Shaping a minibinder against a secondary thiamine-phosphate synthase enzyme

The surface this binder covers is mostly one long loop, which presents aspartates, an asparagine, a threonine, a tryptophan and stretches of open backbone. Beside it, a strand and a helix contribute a small acidic patch. The target is a secondary thiamine-phosphate synthase enzyme from unclassified Methanomassiliicoccales, and the sequence used may be just one domain of it.

Target sequence: MAVHRALRTIHTKGEGDMTDLTDWVAEEIRRSGIVQGVACIMARHTTVAVVIMENEAGLQTDLRDSFERVYPKGIEYQHNTKWGDGNGHSHVRATSLGQTLSLTFDNGAPDLGTWQQIVLIEMDGHGRDRQIVLQLVGD

The 68-residue starting minibinder: HLAKPDENDLRMIRRLIARIAHRSPLVRAIEASGDDSPEARRNAAELERQIADDADALRFLLRRFFGV

Predicted structure:
Amino acid sequence: MAVHRALRTIHTKGEGDMTDLTDWVAEEIRRSGIVQGVACIMARHTTVAVVIMENEAGLQTDLRDSFERVYPKGIEYQHNTKWGDGNGHSHVRATSLGQTLSLTFDNGAPDLGTWQQIVLIEMDGHGRDRQIVLQLVGD
Amino acid sequence: HLAKPDENDLRMIRRLIARIAHRSPLVRAIEASGDDSPEARRNAAELERQIADDADALRFLLRRFFGV
Repeated sequence: MAVHRALRTIHTKGEGDMTDLTDWVAEEIRRSGIVQGVACIMARHTTVAVVIMENEAGLQTDLRDSFERVYPKGIEYQHNTKWGDGNGHSHVRATSLGQTLSLTFDNGAPDLGTWQQIVLIEMDGHGRDRQIVLQLVGD
Repeated sequence: HLAKPDENDLRMIRRLIARIAHRSPLVRAIEASGDDSPEARRNAAELERQIADDADALRFLLRRFFGV
């Protein structure tokens, strides 16, 4: 059983920015020499999410629209009253999706279906440097 | 009229090609090994299904965007 760890810094462009992590994960699996196992992706920030989706422009638009419908920016959030930074919607959106996910890999490649991609979603209003950890465990 | 691909569409096409190129030699390696255990057969079948699904998607995208 082997462990492989990689860190990537991504500069996001702001609210709703989506970064495809799929190729990076596949490359790190290949570099690791680990043939099969579990990959964990951890975004070490509270206002981003990591998901599996089809990374297609129409779905990106639909997903951004759904974030505003379900967690509107223009309503009161108790988080805003304590910190004054105005981003309660960012935290709720990100927390509802989660900042980490795990996936299996086999034959030296991620176990992703044809239409599945790994995507980081920026929920905060400003572009930021985001640190993403990938850790592989397997053989 | 053909649809116009965006950057994500082009990346998807490249990714499908890379996925097929990665898995096709693995099927051939299993075949060349002579290992016909149930586990080897299941692994080869899974790889073949993945290749077929990716190839179908690639043909669809090429027809949609380039008419081929």

All structures and outcomes here are computed, from assessments of modelled interfaces, and none is measured.

The binder meets the target with two helices. On helix 1, M12 rests against the target's T114 and W115, R15 reaches the acidic patch, and R19, H22 and R23 hydrogen bond to the loop's backbone. On helix 2, D54 hydrogen bonds to the target's T114, and E46 lies near the target's D106. Every change is made in the binder, and each mutant is built from and compared with the running best, initially the starting design.

The first mutant combines R19K on helix 1 with L47Q on helix 2, and predicted binding is reduced. R19 hydrogen bonds to the backbone of the target's L112, while L47 lies against the target's N107. Lysine keeps the charge but lacks arginine's reach and branched tip, which may matter here. The model cannot place the mutant reliably, so its new contacts are unknown.

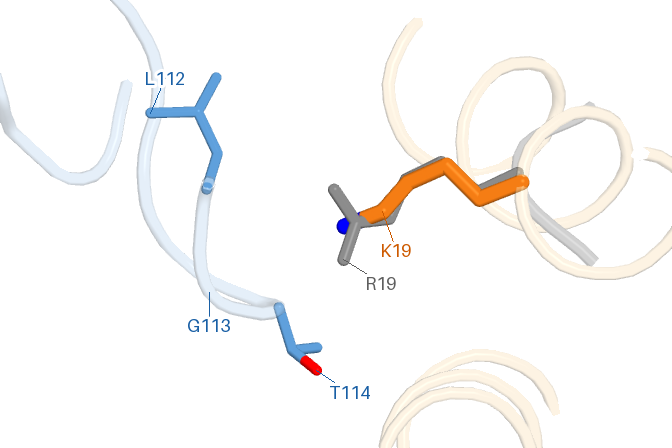
R19K beside the target's L112, G113 and T114, with the old side chain gray, the new one orange and the target's residues blue. Throughout, dashed lines are the polar contacts of just the one model drawn; a bond that most other predictions lack is treated as absent in the text.

With A57I and L61R on helix 2, the design is far less likely to bind, by the model. The binder's A57 sits against the target's W115, and L61 grazes that ring. No dependable binding mode emerges. A branched isoleucine could crowd the tryptophan, or a charged arginine could spoil its hydrophobic surroundings.

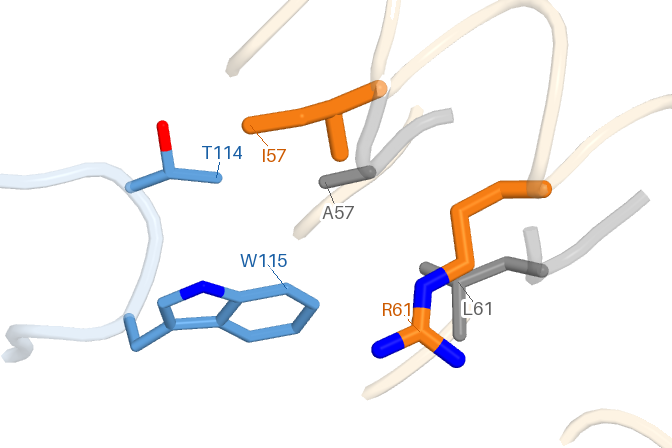
A57I and L61R near the target's T114 and W115.

R19V on its own reduces predicted binding. The mutant's placement is uncertain, but a valine side chain cannot donate the hydrogen bond that arginine gives to the backbone of the target's L112. Because this change is isolated, it suggests that the long, polar arginine matters.

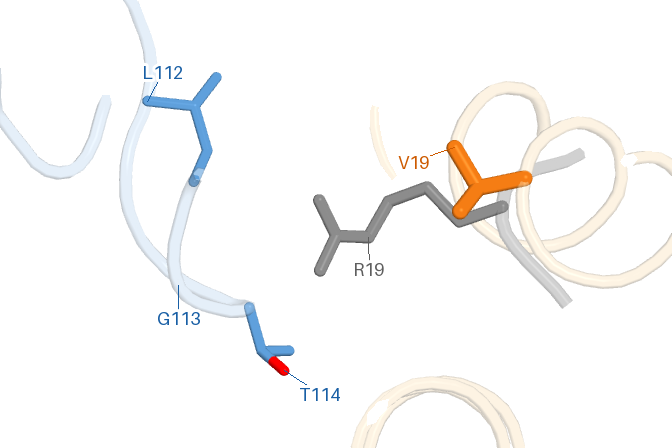
R19V alongside the target's L112, G113 and T114.

Putting R19N, R23E and L26F together on helix 1 greatly reduces predicted binding. The arginines bond to the target's backbone at L112 and P110, and L26 leans on the target's N107. The model finds no convincing arrangement for the replacements. Glutamate is a poor partner for a backbone carbonyl, though the shorter asparagine or bulkier phenylalanine could also be responsible.

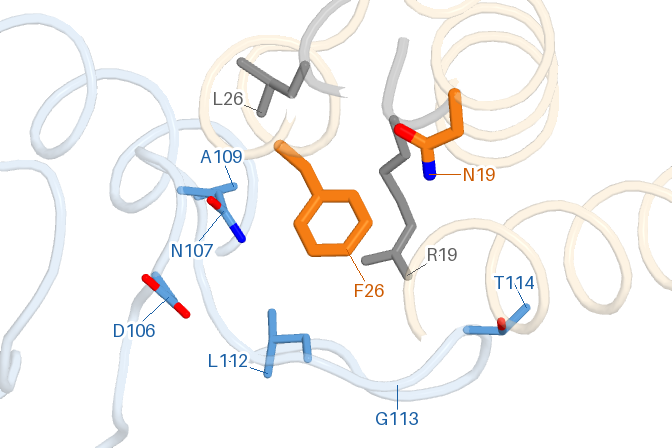
L26F and R19N, laid onto the earlier design's pose, with target residues including N107 and L112.

N43S and A57S, both on helix 2, leave the design much less likely to bind, by the model. N43 has no lasting target contact in the starting design, whereas the binder's A57 touches the target's W115. A hydroxyl may be unwelcome against that ring, but with no trustworthy structure for the mutant, neither serine can be singled out.

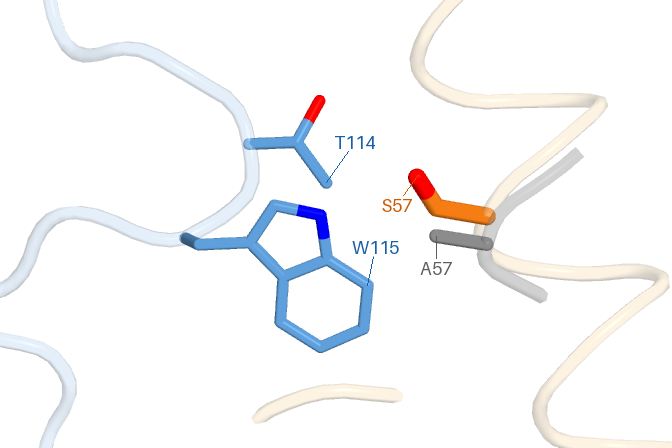
A57S next to the target's T114 and W115.

For R19Q, L26Q and L47H, predicted binding is sharply reduced. This mutant replaces both leucines that lie against the target's N107, along with the arginine that bonds to the target's L112. Where the new side chains go is unresolved. Plausibly, their polar groups make less snug neighbours for the loop.

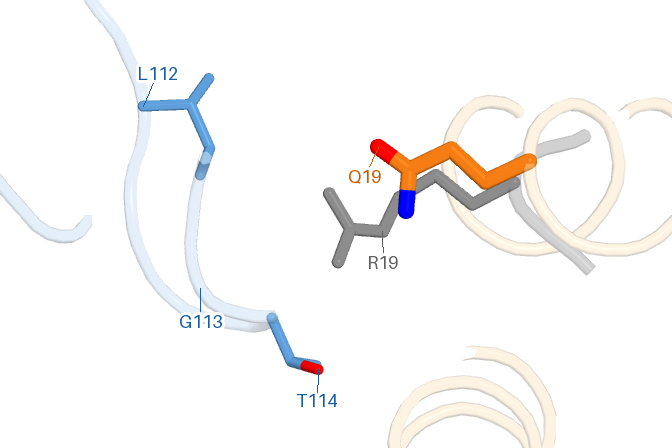
R19Q with the target's L112, G113 and T114.

Pairing R15H on helix 1 with D53G on helix 2 strongly reduces predicted binding. R15 forms salt bridges with the target's D20 and D23 and lies across its T22, while the binder's D53 only brushes the target's T114. The mutant has no well-defined fit. Histidine is shorter and mostly neutral, so it probably cannot keep those bridges, and glycine may also loosen the helix.

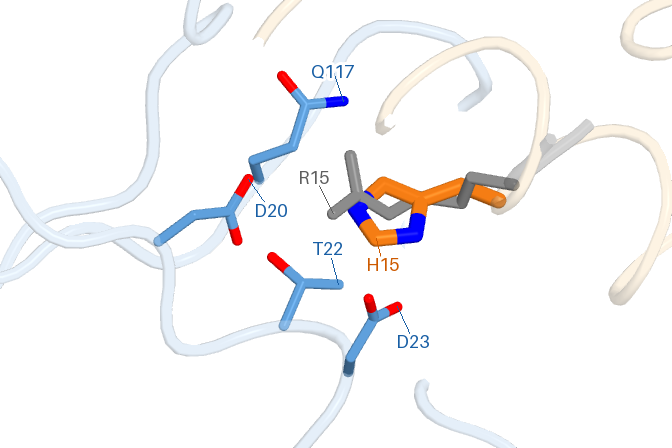
R15H among the target's D20, T22, D23 and Q117.

A mutant carrying N8H, R15E and N43D is far less likely to bind, by the model. N8, on helix 1, only skims the target's N55 and Q60, and N43 has no regular partner. R15E would put a negative charge opposite the target's D20 and D23. Repulsion is a reasonable guess, although the model offers no reliable complex to check it against.

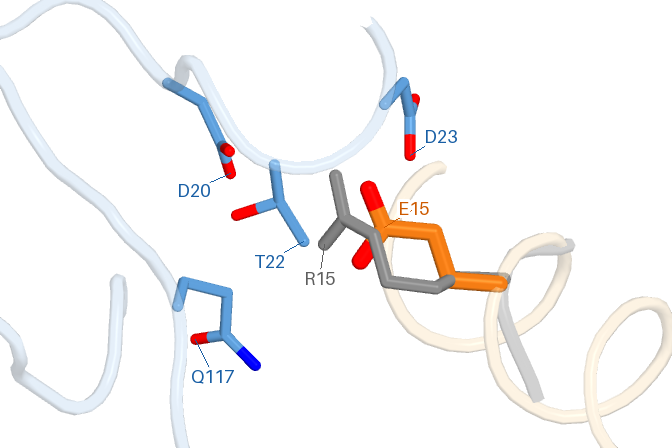
R15E, overlaid on the earlier design's pose, with the target's D20, T22, D23 and Q117.

Predicted binding is reduced by the single change L26Y. The leucine on helix 1 nestles against the target's N107, and a larger, flat tyrosine may fit that spot poorly, though its position cannot be pinned down. The starting design remains the running best.

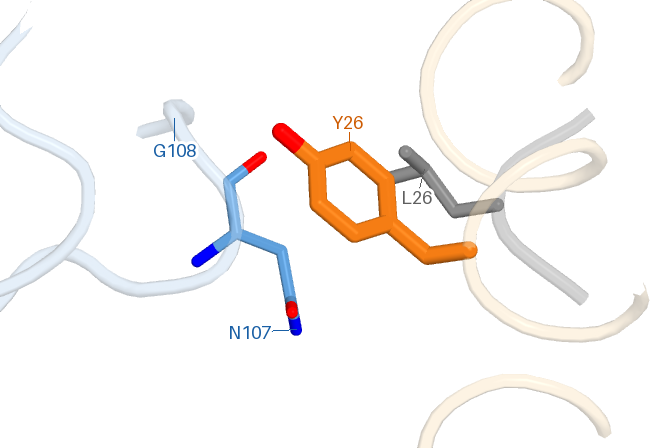
L26Y beside the target's N107 and G108.

With M12Q on helix 1 and Q50K on helix 2, predicted binding is improved. Where methionine rested against the target's T114 and W115, Q12 hydrogen bonds to the target's Q117 and T114 backbone. Q50 had no consistent partner, but K50 forms salt bridges with the target's D106 and D111. The binder's L61 also settles against the target's W115. Either set of polar contacts could explain the gain, and both changes enter the running best.

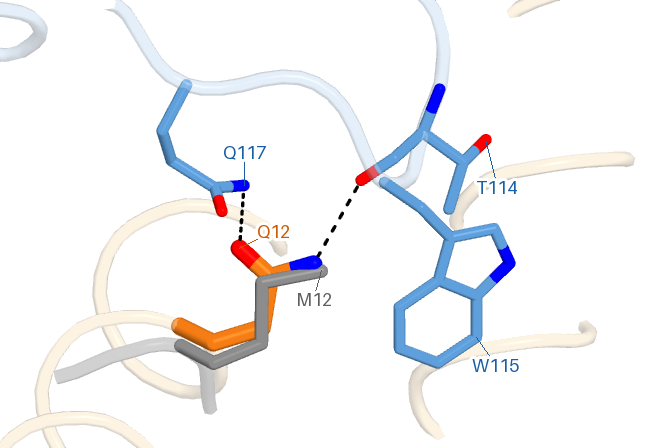
M12Q with the target's T114, W115 and Q117.

D9Q leaves predicted binding essentially unchanged. Neither aspartate nor glutamine at this helix 1 position keeps contact with the target, so the charge seems to matter little. The change is not carried forward.

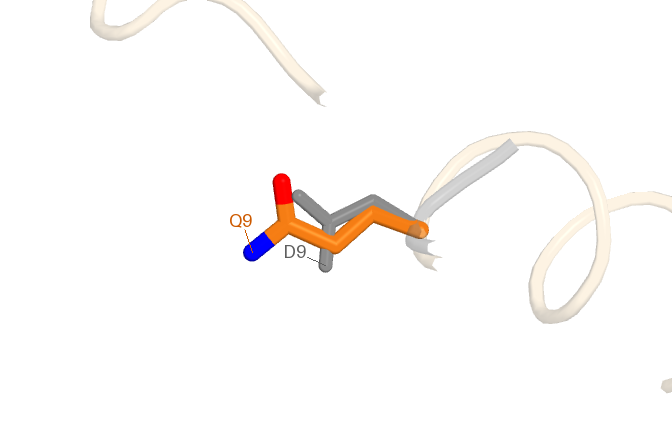
D9Q, with no target residue close enough to be drawn.

Together, E7P, A57G and F60Y make the design more likely to bind, by the model. Position 7, early in helix 1, has no steady contact before or after. On helix 2, G57 only grazes the target's T114 and W115, giving up alanine's closer fit against the tryptophan, while Y60 presses on the ring that F60 merely brushed. The binder's L16 now lies against the target's T114 as well. Glycine may leave room for better aromatic packing, but no change is tested alone. All three join the running best.

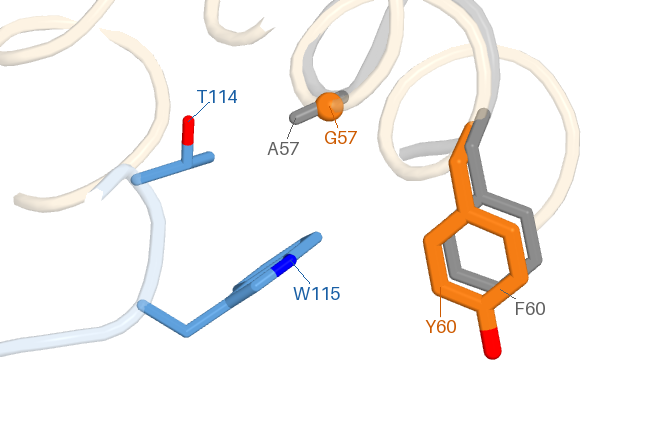
A57G and F60Y around the target's T114 and W115.

After R11K, predicted binding is about the same. The arginine on helix 1 has only glancing contact with the target's D23, and the lysine is similarly loose against the target's D20 and D23. A swap that preserves charge at the rim appears to be tolerated, and the running best keeps R11.

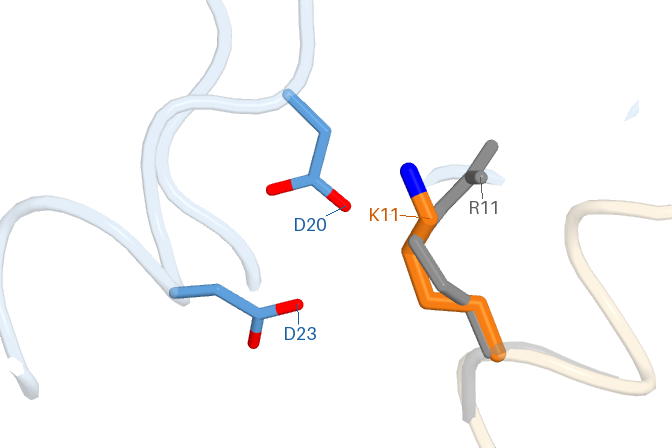
R11K near the target's D20 and D23.

L16I makes the design less likely to bind, by the model. Isoleucine still touches the target's T114, but its neighbours on helix 1 rearrange. Q12 loses its hydrogen bonds to the target's T114 and Q117, and R19 shifts along the target's backbone from L112 to T114. A new salt bridge from the binder's R14 to the target's D23 apparently does not compensate. Branching closer to the backbone may nudge the helix out of place, and L16 stays.

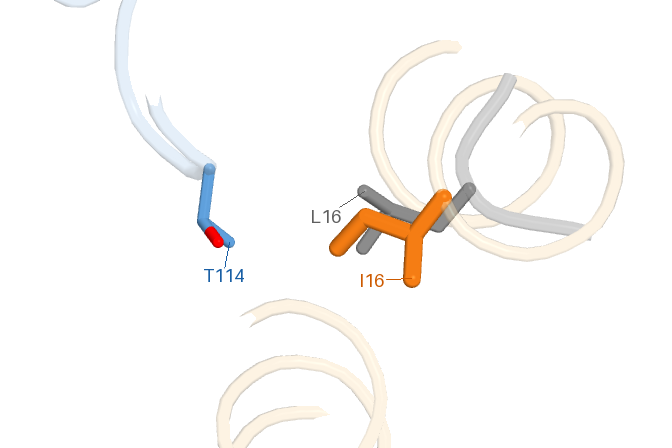
L16I against the target's T114.

Combining R19L with K50N reduces predicted binding. Leucine gives up the hydrogen bond to the target's L112 and only just reaches the target's A109. N50 finds no stable partner where lysine bridged the target's D106 and D111. Either loss could account for the result, and neither change is kept.

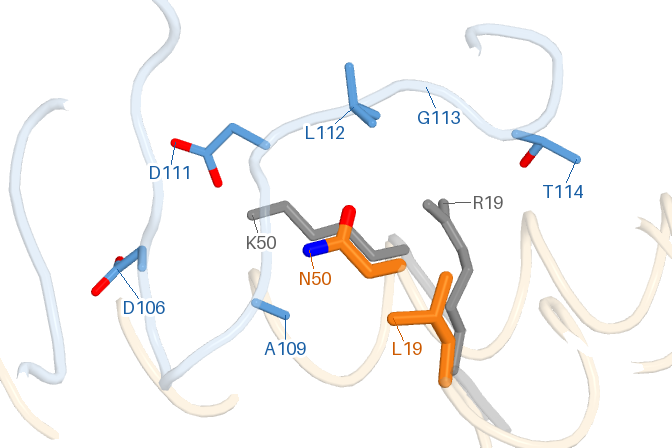
R19L and K50N with target residues including D106, A109, D111 and L112.

Predicted binding is improved by E46R alone. The glutamate on helix 2 sat close to the target's D106, negative against negative, and arginine forms a salt bridge with that same residue. Turning repulsion into attraction is the likely reason for the gain. R46 becomes part of the running best.

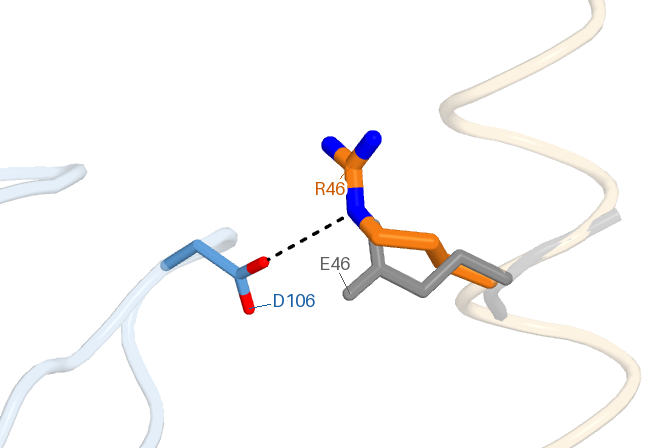
E46R beside the target's D106.

With D6P, R15K and K50E, predicted binding is greatly reduced. P6, in a binder loop, loses a faint contact with the target's A57. K15 keeps the salt bridge to the target's D20, but not arginine's contacts with D23 and T22. E50 trades lysine's salt bridges for a like charge near the target's D111, and Q12 loses its bond to the target's T114. Weaker pairing at both acidic sites is a plausible cause, and the running best stands.

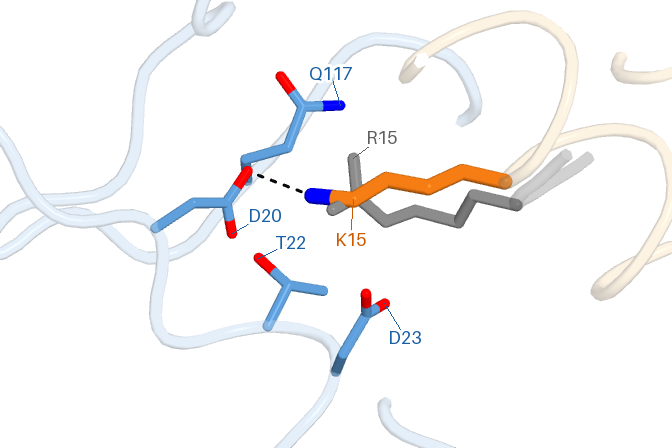
R15K with the target's D20, T22, D23 and Q117.

R15M plus L16F gives a design much less likely to bind, by the model, and no credible bound arrangement. Methionine cannot form arginine's salt bridges with the target's D20 and D23. Phenylalanine may also be too large for leucine's place against the target's T114. Both changes are dropped.

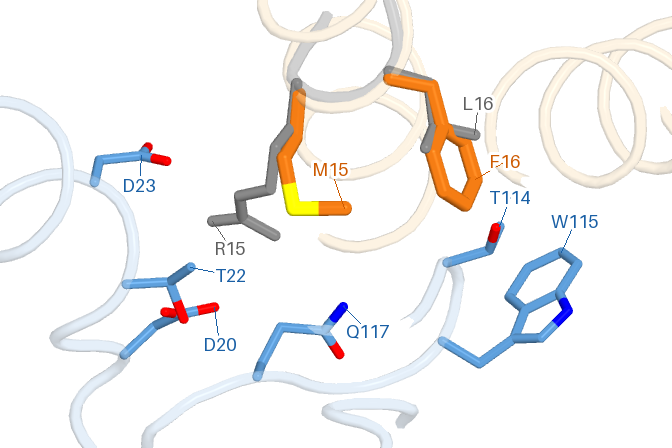
R15M and L16F, superimposed on the earlier design's pose, with target residues including D20, D23 and T114.

The combination N8S, Q12N and K50E sharply reduces predicted binding. S8 remains marginal, skimming the target's N55. The shorter N12 bonds to the target's N55 backbone instead of its T114 and Q117, and E50 loses the bridges to the target's D106 and D111. L16 also parts from the target's T114, and R23 loses its bond to the target's P110, suggesting that helix 1 has shifted. These changes are not kept.

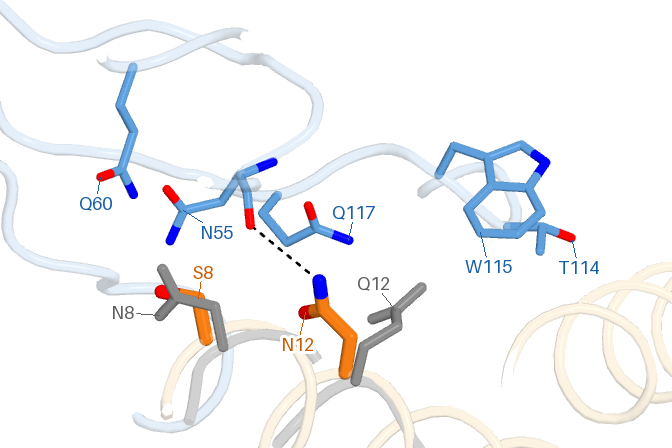
Q12N and N8S with the target's N55, Q60, T114, W115 and Q117.

The best design overall carries E7P, M12Q, E46R, Q50K, A57G and F60Y. Its predicted binding is greatly improved over the start, and its interface is modelled with confidence.

Final sequence: HLAKPDPNDLRQIRRLIARIAHRSPLVRAIEASGDDSPEARRNAARLERKIADDADGLRYLLRRFFGV

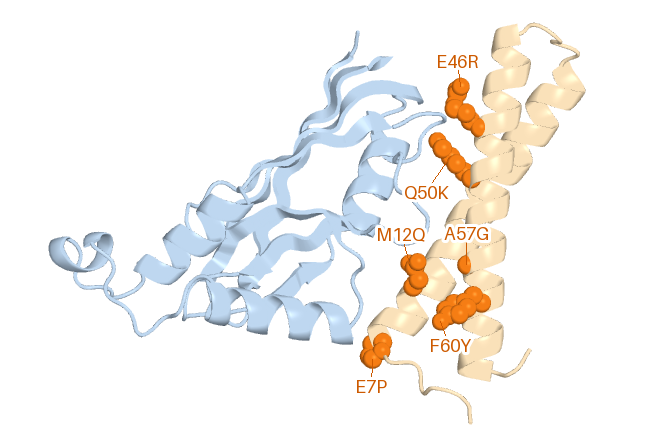
The whole final complex, with the target pale blue, the binder pale orange and the side chains that differ from the start as orange spheres.

The predictions favor positive charge opposite both of the target's acidic sites: arginine at binder position 15 for the target's D20 and D23, and arginine at 46 with lysine at 50 for the site formed by its D106 and D111. Along the loop's backbone, they favor side chains that can reach in and hydrogen bond, namely the binder's Q12, R19, H22 and R23. The binder's N43 adds a hydrogen bond to the target's N107, while its D54 and the backbone of D53 bond to the target's T114.

For packing, the favored binder sets L16 against the target's T114, L26 and L47 against its N107, and Y60 and L61 against its W115, with a tiny residue at binder position 57. Single changes argue against isoleucine at 16, valine at 19, tyrosine at 26 and glutamate at 46. Combined changes, which are less conclusive, warn against acids at 15 or 50, shorter side chains at 12 or 15, and bulk at 57 or charge at 61 beside the target's tryptophan.